# A nanobody against a MerR family protein, side chain by side chain

The target, a MerR HTH family regulatory protein from Actinomycetes (possibly one domain of it): MKQRTRGRTVPTELAALAAGVSAATIRKWASRGRLTRYGSRNKAEYSLDELREILRENAARIAV

The starting nanobody: EVQLVESGGGVVQPGGSLRLSCAASGFTFSRWLMYWYRQAAGIERELIASINTDGVTNAVKSVKGRFTISRDNSENTMYLQMNSLRAEDTGLYYCAKPKVGGGYLAALDDPDPLYWGQGTLVTVSS

In silico complex, binder last:
Amino acid sequence: MKQRTRGRTVPTELAALAAGVSAATIRKWASRGRLTRYGSRNKAEYSLDELREILRENAARIAV
Amino acid sequence: EVQLVESGGGVVQPGGSLRLSCAASGFTFSRWLMYWYRQAAGIERELIASINTDGVTNAVKSVKGRFTISRDNSENTMYLQMNSLRAEDTGLYYCAKPKVGGGYLAALDDPDPLYWGQGTLVTVSS
Repeated sequence: MKQRTRGRTVPTELAALAAGVSAATIRKWASRGRLTRYGSRNKAEYSLDELREILRENAARIAV
Repeated sequence: EVQLVESGGGVVQPGGSLRLSCAASGFTFSRWLMYWYRQAAGIERELIASINTDGVTNAVKSVKGRFTISRDNSENTMYLQMNSLRAEDTGLYYCAKPKVGGGYLAALDDPDPLYWGQGTLVTVSS
């Protein structure tokens, strides 16, 4: 219902670039269940929707 | 109001260098993730580099090692040092600021997710 598509996904390096964090941080978020890992074993991709939620949470903590 | 003004573009020979500046005003610059984009004729704008509030930088593979993004929060200015320039680097270079948290990712879901400058033209030709 909520996911008409799983949304856009991006490779690790583009996720890091757009989020302003290291690729290691992207992988850490995935290993801890904050991001869902898609794609094949050698070509991880991550949901933009999930990344956006993490970034909103971080921005809210910093802004106040 | 948010304003971003790019400068430092020009004409340079292949292998040359340029330093672009992005002067920011109307917001607390030090608290925001900032981006550089570029646009060559006939294609869409491309995100090429980012710098976060802690100084962590990222760049696309095509410019990594040649371009260095930096910021000076006391001057409300972001920079792009461009070395070893190639003909394919020719284009209009923009700095960008997210409108809300989420940065570039918000841009993919929102029709107007970033503030942009006017752009500064970089031409790399023999």

The site centers on target residues A16 to V21, where a helix ends and turns into a loop, and extends to a helical face carrying L48, L51, R52 and L55. Nanobody residues Y35, S50, N52 and N58 hydrogen-bond to the backbone around that turn, while L105 and L108 in CDR3 lie against the leucines. Numbering runs sequentially along each chain, without an antibody scheme.

All structures here are modeled, so read every effect on binding as a prediction, not a measurement.

## CDR3 and the helical face

The first mutant pairs G102D with L105F in CDR3, and is predicted to perform on a par with the starting design, which remains the current lead. Originally, G102 grazes the target's L55, and L105 nestles among A18, L48, L51 and L55. Phenylalanine may preserve that hydrophobic fit, but the mutant has no reliable pose to confirm it.

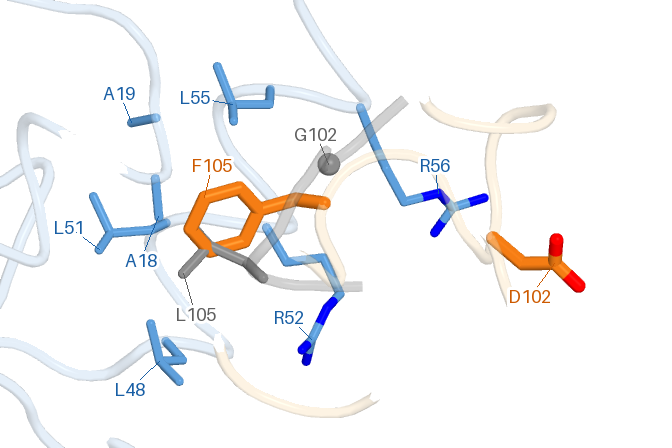
L105F and G102D near target A18, L48, L51 and L55, with old side chains in gray, new ones in orange and target residues in blue. In every panel, a dashed line is a polar contact in that particular model; the description keeps to bonds found in a majority of the models.

## The turn around target G20

Together, L33S in CDR1 and Y104R in CDR3 lower the binder's predicted potency. In the lead, L33 rests on target G20 and Y104 skims A18. Losing a nonpolar cover or adding a charge could each hurt, though the new contacts are uncertain.

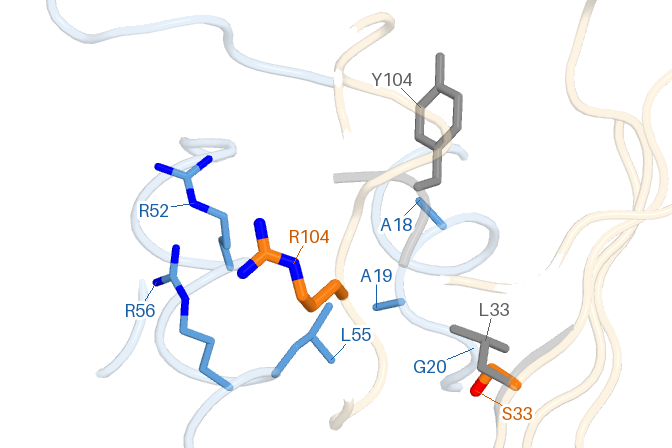
Y104R and L33S laid onto the earlier design's pose, near target A18, A19 and G20.

Carrying N52L in CDR2, the binder is expected to be impaired relative to the current lead. N52 sits against target G20 and hydrogen-bonds to its backbone. The mutant cannot be placed with confidence, but leucine's side chain cannot make that bond, a likely reason for the loss.

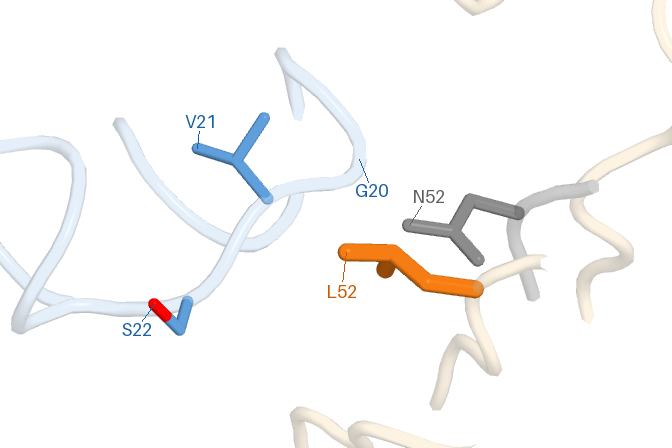
N52L beside target G20, V21 and S22.

Next to the current lead, a mutant with L33I and N52Q is computed to bind worse. Both original residues touch target G20, and both replacements keep the chemistry while changing shape or reach. Geometry may matter at this turn, although there is no dependable pose and neither mutation can be singled out.

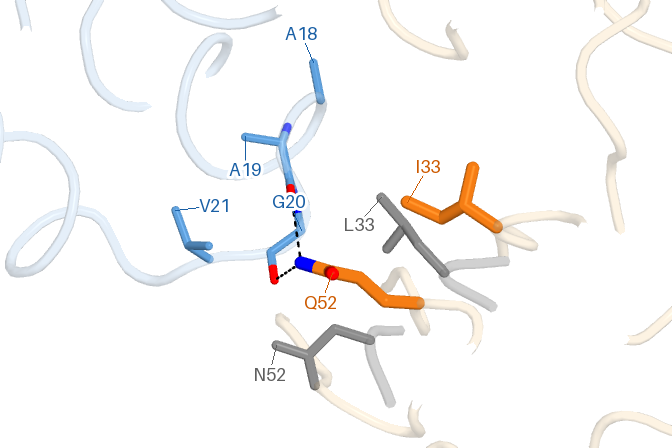
N52Q and L33I around target A18 through V21.

## The edges of the site

With V56I in CDR2 and G101V in CDR3, the nanobody is predicted to outperform the current lead, and both mutations carry forward. I56 leans on target V21 just as valine does. G101 only brushes target R56 and A59, whereas V101 settles against A59. Extra nonpolar surface at either edge could account for the gain.

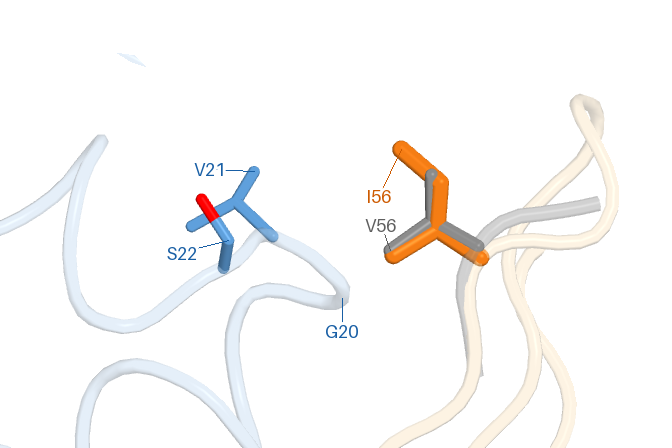
V56I beside target G20, V21 and S22.

## The backbone at target A18

Adding Y35M in CDR1 and Y104Q in CDR3 makes the binder more potent in the model, and this mutant becomes the current lead. M35 gives up tyrosine's packing and hydrogen bond at target A18, but Q104 now bonds to that backbone, where Y104 had no lasting contact. The binder's V101 also gains target L55, while L33 leaves G20. Glutamine's amide plausibly suits the free carbonyls at a helix end, though this pair cannot assign the credit.

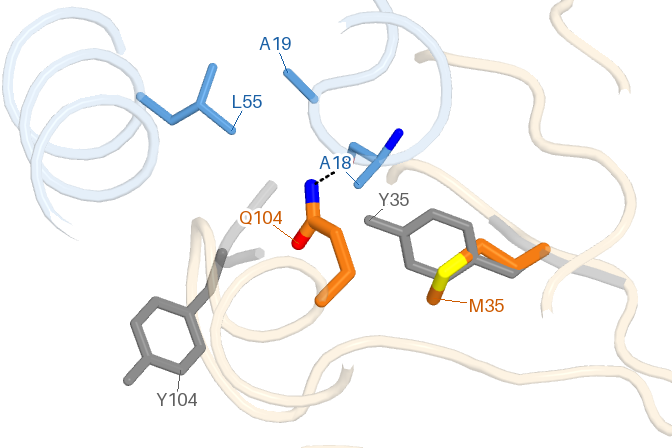
Y104Q and Y35M near target A18, A19 and L55, with the old binder laid onto the new pose.

Carrying V101G and Q104E, the binder is severely impaired in predicted binding. The mutations remove the valine resting on target L55, R56 and A59 and replace the amide bonded to A18. No trustworthy pose emerges to show which matters more.

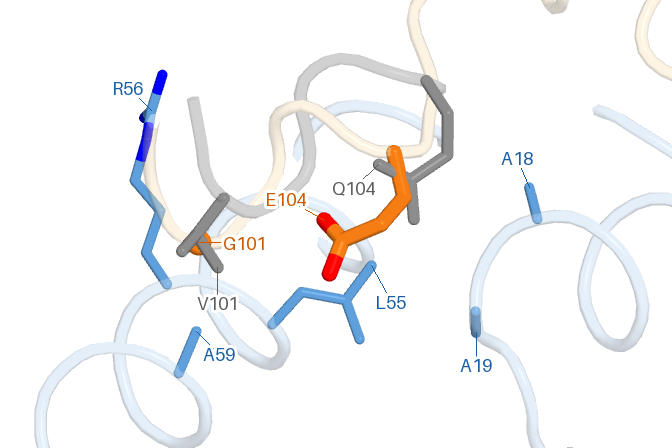
V101G and Q104E with target A18, L55, R56 and A59.

Q104E alone is also expected to bind far worse than the current lead. Glutamate loses the bond to target A18 and merely grazes A18 and L55, while the binder's I56 slips off V21. It has nearly glutamine's shape but cannot donate a hydrogen bond, and its negative charge is probably unwelcome beside backbone carbonyls.

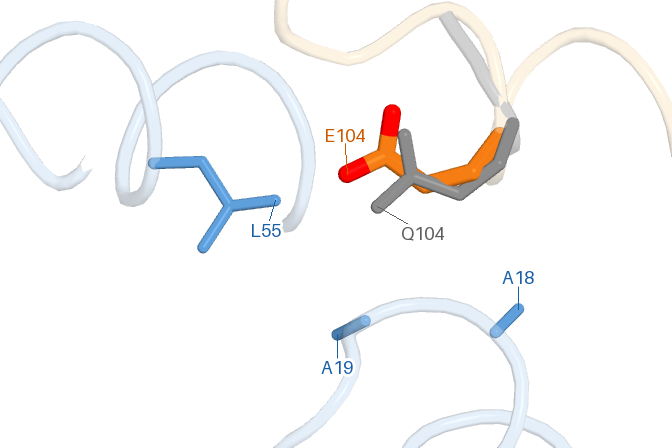
Q104E beside target A18, A19 and L55.

Combining Q104E with P113G, further along CDR3, gives a form computed to perform far below the current lead. P113 has no stable contact with the target, and the mutant's placement is uncertain. Losing the Q104 amide seems enough to explain the drop.

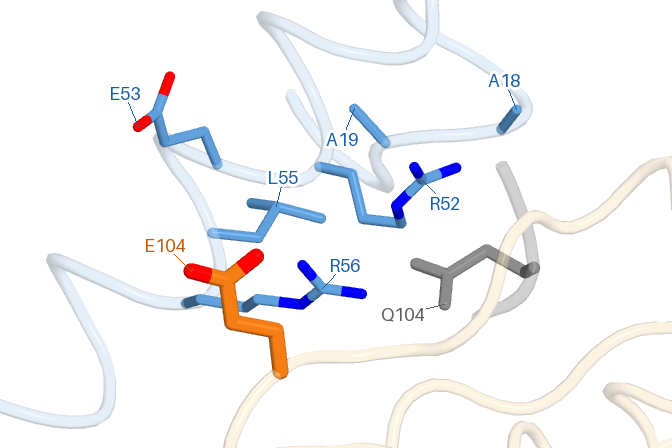
Q104E laid onto the earlier design's pose, near target A18, A19 and L55.

## The target's leucines

S50L in CDR2 and L108I in CDR3 render the binder much less potent, by prediction. In the lead, the small S50 hydrogen-bonds to the backbone of target L17. L108 lies against target L14, A18 and L48, and its own backbone bonds to R8. Crowding and a lost bond at 50, or altered branching at 108, could be responsible, but no reliable pose settles it.

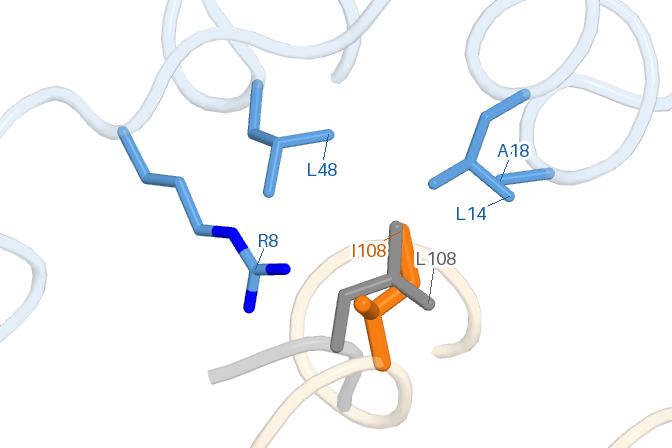
L108I among target R8, L14, A18 and L48.

With I56E and L105D, modeled binding is heavily impaired relative to the current lead. I56 covers target V21, and L105 meets A18, L51 and R52. The new contacts are unresolved, but putting carboxylates against largely nonpolar surfaces is probably costly.

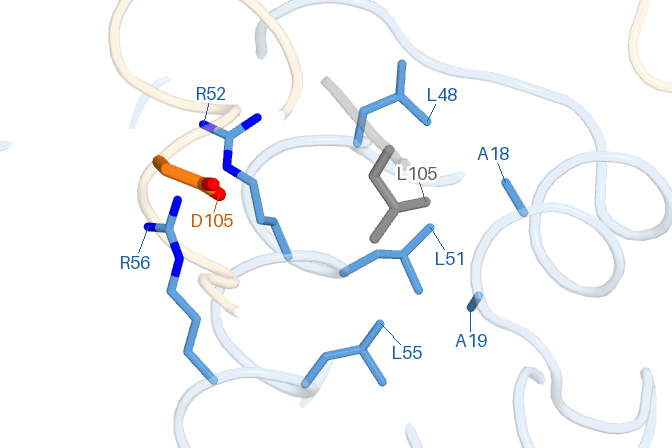
L105D laid onto the earlier design's pose, near target A18, L51 and R52.

## CDR3, CDR1 and the helix end

The mutant with V101G and P113G is predicted to bind better than the current lead, and takes its place. G101 gives up valine's packing and just brushes target A59, while position 113 still makes no steady contact. Meanwhile, Q104 moves its hydrogen bond from the backbone of target A18 to that of A19 and packs there, and L33 regains G20. The glycines may let CDR3 settle differently, but neither is tested alone.

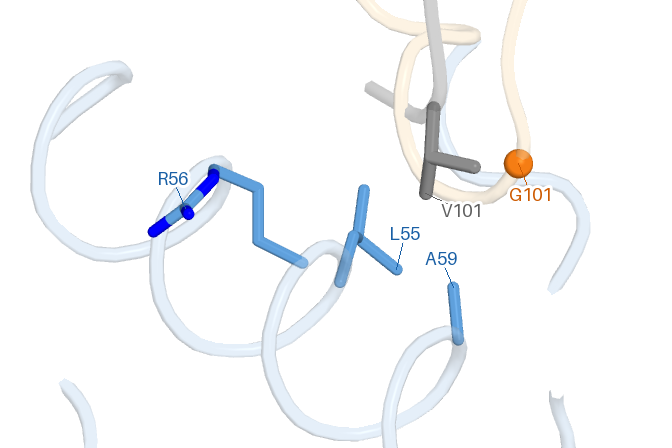
V101G facing target L55, R56 and A59.

The M35Y form is computed to perform better still, and becomes the current lead. Methionine hardly reaches target A18, whereas tyrosine presses against it and hydrogen-bonds to its backbone. The binder's L105 also picks up target L48. This suggests that the earlier gain from Y35M with Y104Q came from the glutamine.

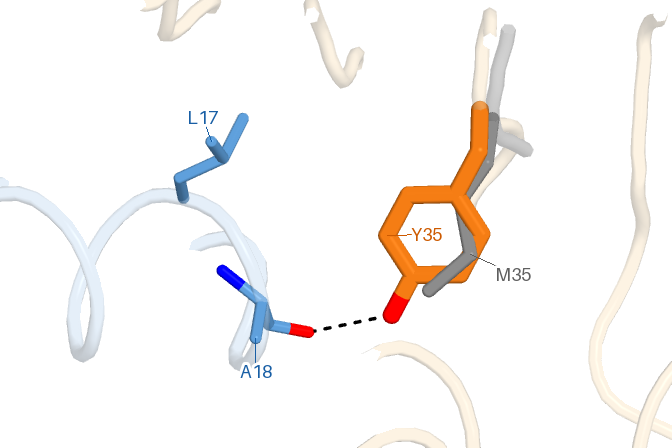
M35Y beside target L17 and A18.

Q104V sharply reduces the binder's predicted potency. Valine keeps the contact with target L55 but loses both the packing and the backbone bond at A19. A new bond from the L108 backbone to target R8 apparently cannot compensate.

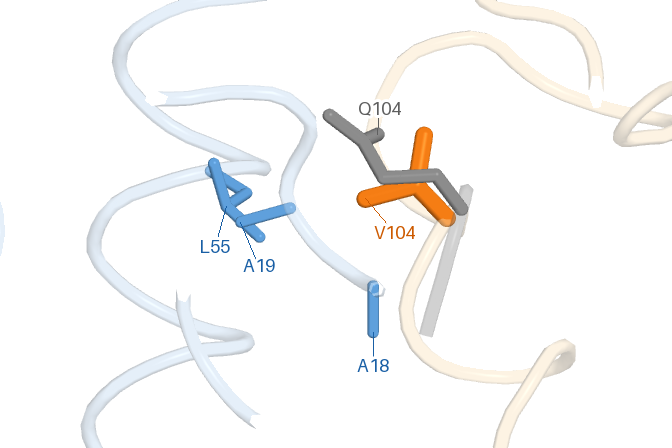
Q104V near target A18, A19 and L55.

Carrying G102M and L108N, the binder is expected to be greatly impaired. Unlike the glycine at the margin, M102 pushes in among target A18, A19, L48, L51, R52 and L55, and the pose shifts. N108 loses leucine's hold on target L14, A18 and L48, and Q104 lets go of A19 and L55, although I56 regains V21. The new packing seems a poor trade, but either mutation could drive the loss.

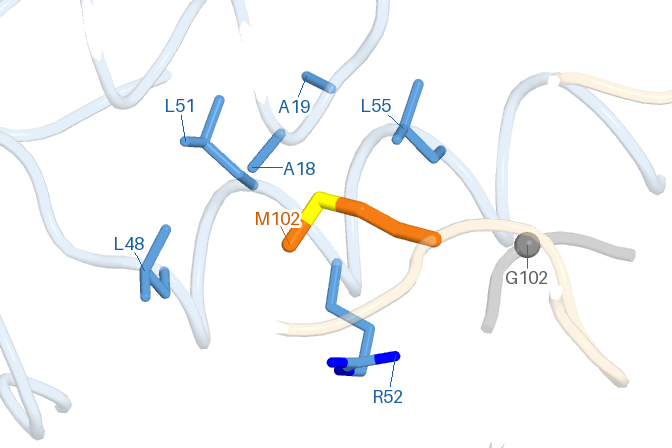
G102M among target A18, A19, L48, L51, R52 and L55, with the old binder laid onto the new pose.

Next to the current lead, Q104G binds far worse in the model. Glycine retains only a glancing contact with target A18, with nothing to bond to A19 or cover L55. Like glutamate and valine, it lacks a side-chain hydrogen-bond donor, the likely common cause.

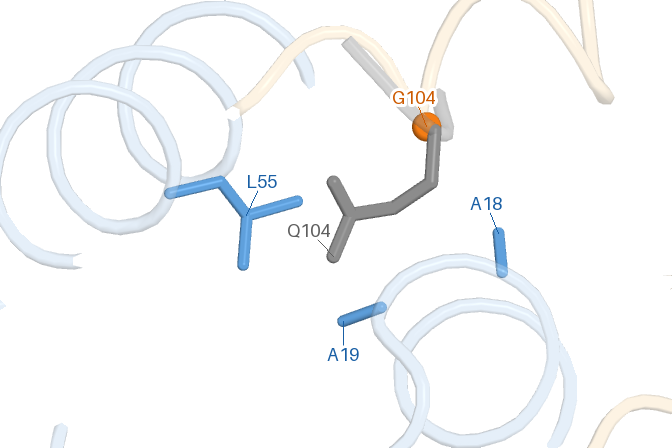
Q104G near target A18, A19 and L55.

The Y35F form is predicted to perform about as well as the current lead, which keeps its tyrosine. Phenylalanine loses the hydrogen bond to target A18 but still lies against it. Taken with the methionine result, this suggests the ring matters more than the hydroxyl.

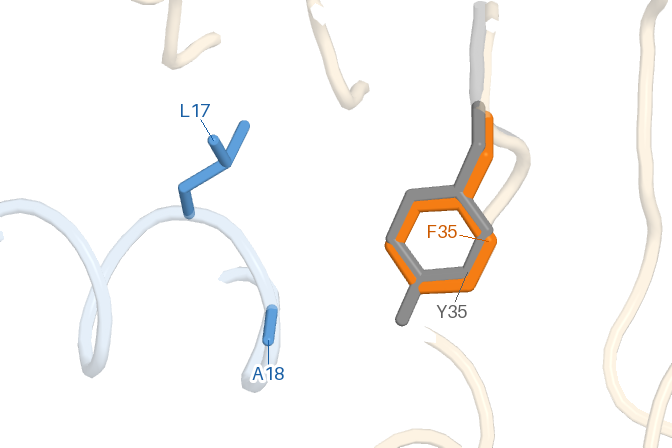
Y35F beside target L17 and A18.

## Along the helix from target L48 to A59

G101R leaves the binder's computed potency about the same, and is not kept. Arginine, like glycine, only skims target A59, so the long side chain probably stays in solvent.

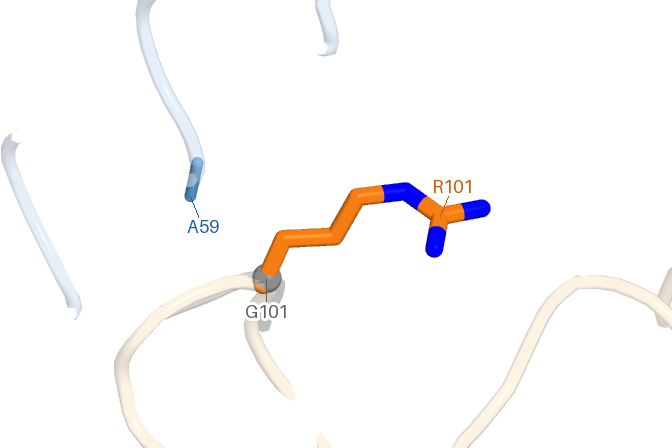
G101R near target A59.

Carrying L105D, the binder is impaired in predicted binding relative to the current lead. Leucine fills the patch formed by target A18, A19, L48, L51, R52 and L55, while aspartate keeps only R52, forming a salt bridge. Q104 also loses target A19, though the L108 backbone gains a bond to R8. The charge pair apparently does not repay the lost packing.

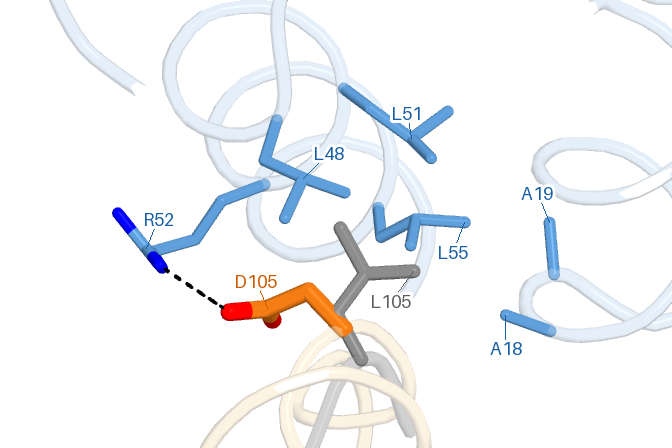
L105D among target A18, A19, L48, L51, R52 and L55.

## The whole interface

The best design of the series: EVQLVESGGGVVQPGGSLRLSCAASGFTFSRWLMYWYRQAAGIERELIASINTDGITNAVKSVKGRFTISRDNSENTMYLQMNSLRAEDTGLYYCAKPKVGGGQLAALDDPDGLYWGQGTLVTVSS

It differs from the start by V56I, Y104Q and P113G, and is predicted to bind far better. Its interface is modeled with confidence and includes a salt bridge from the binder's D109 to target R52.

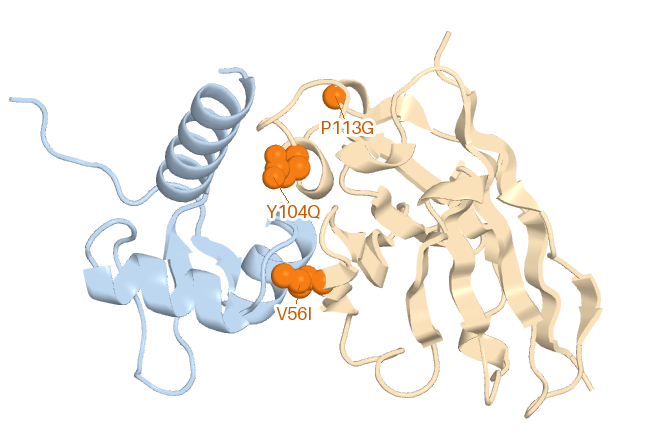
The final complex, with the target in pale blue, the binder in pale orange and side chains that differ from the start as orange spheres.

The predictions favor a binder that hydrogen-bonds to the backbone at the target's helix end and covers the neighboring leucines. On the nanobody, that means glutamine at 104 to reach target A19, an aromatic ring at 35 over A18, and hydrophobic side chains such as leucine at 105 and 108. The compact, polar S50, N52 and N58 follow the backbone around the turn, flanked by the nonpolar L33 and L47, although L47 and N58 are never varied. Position 101 appears tolerant, and the benefits of I56 and G113 are seen only alongside other mutations.

The same predictions argue against glutamate, valine or glycine at 104, leucine at 52, and aspartate at 105, even when that aspartate gains a salt bridge.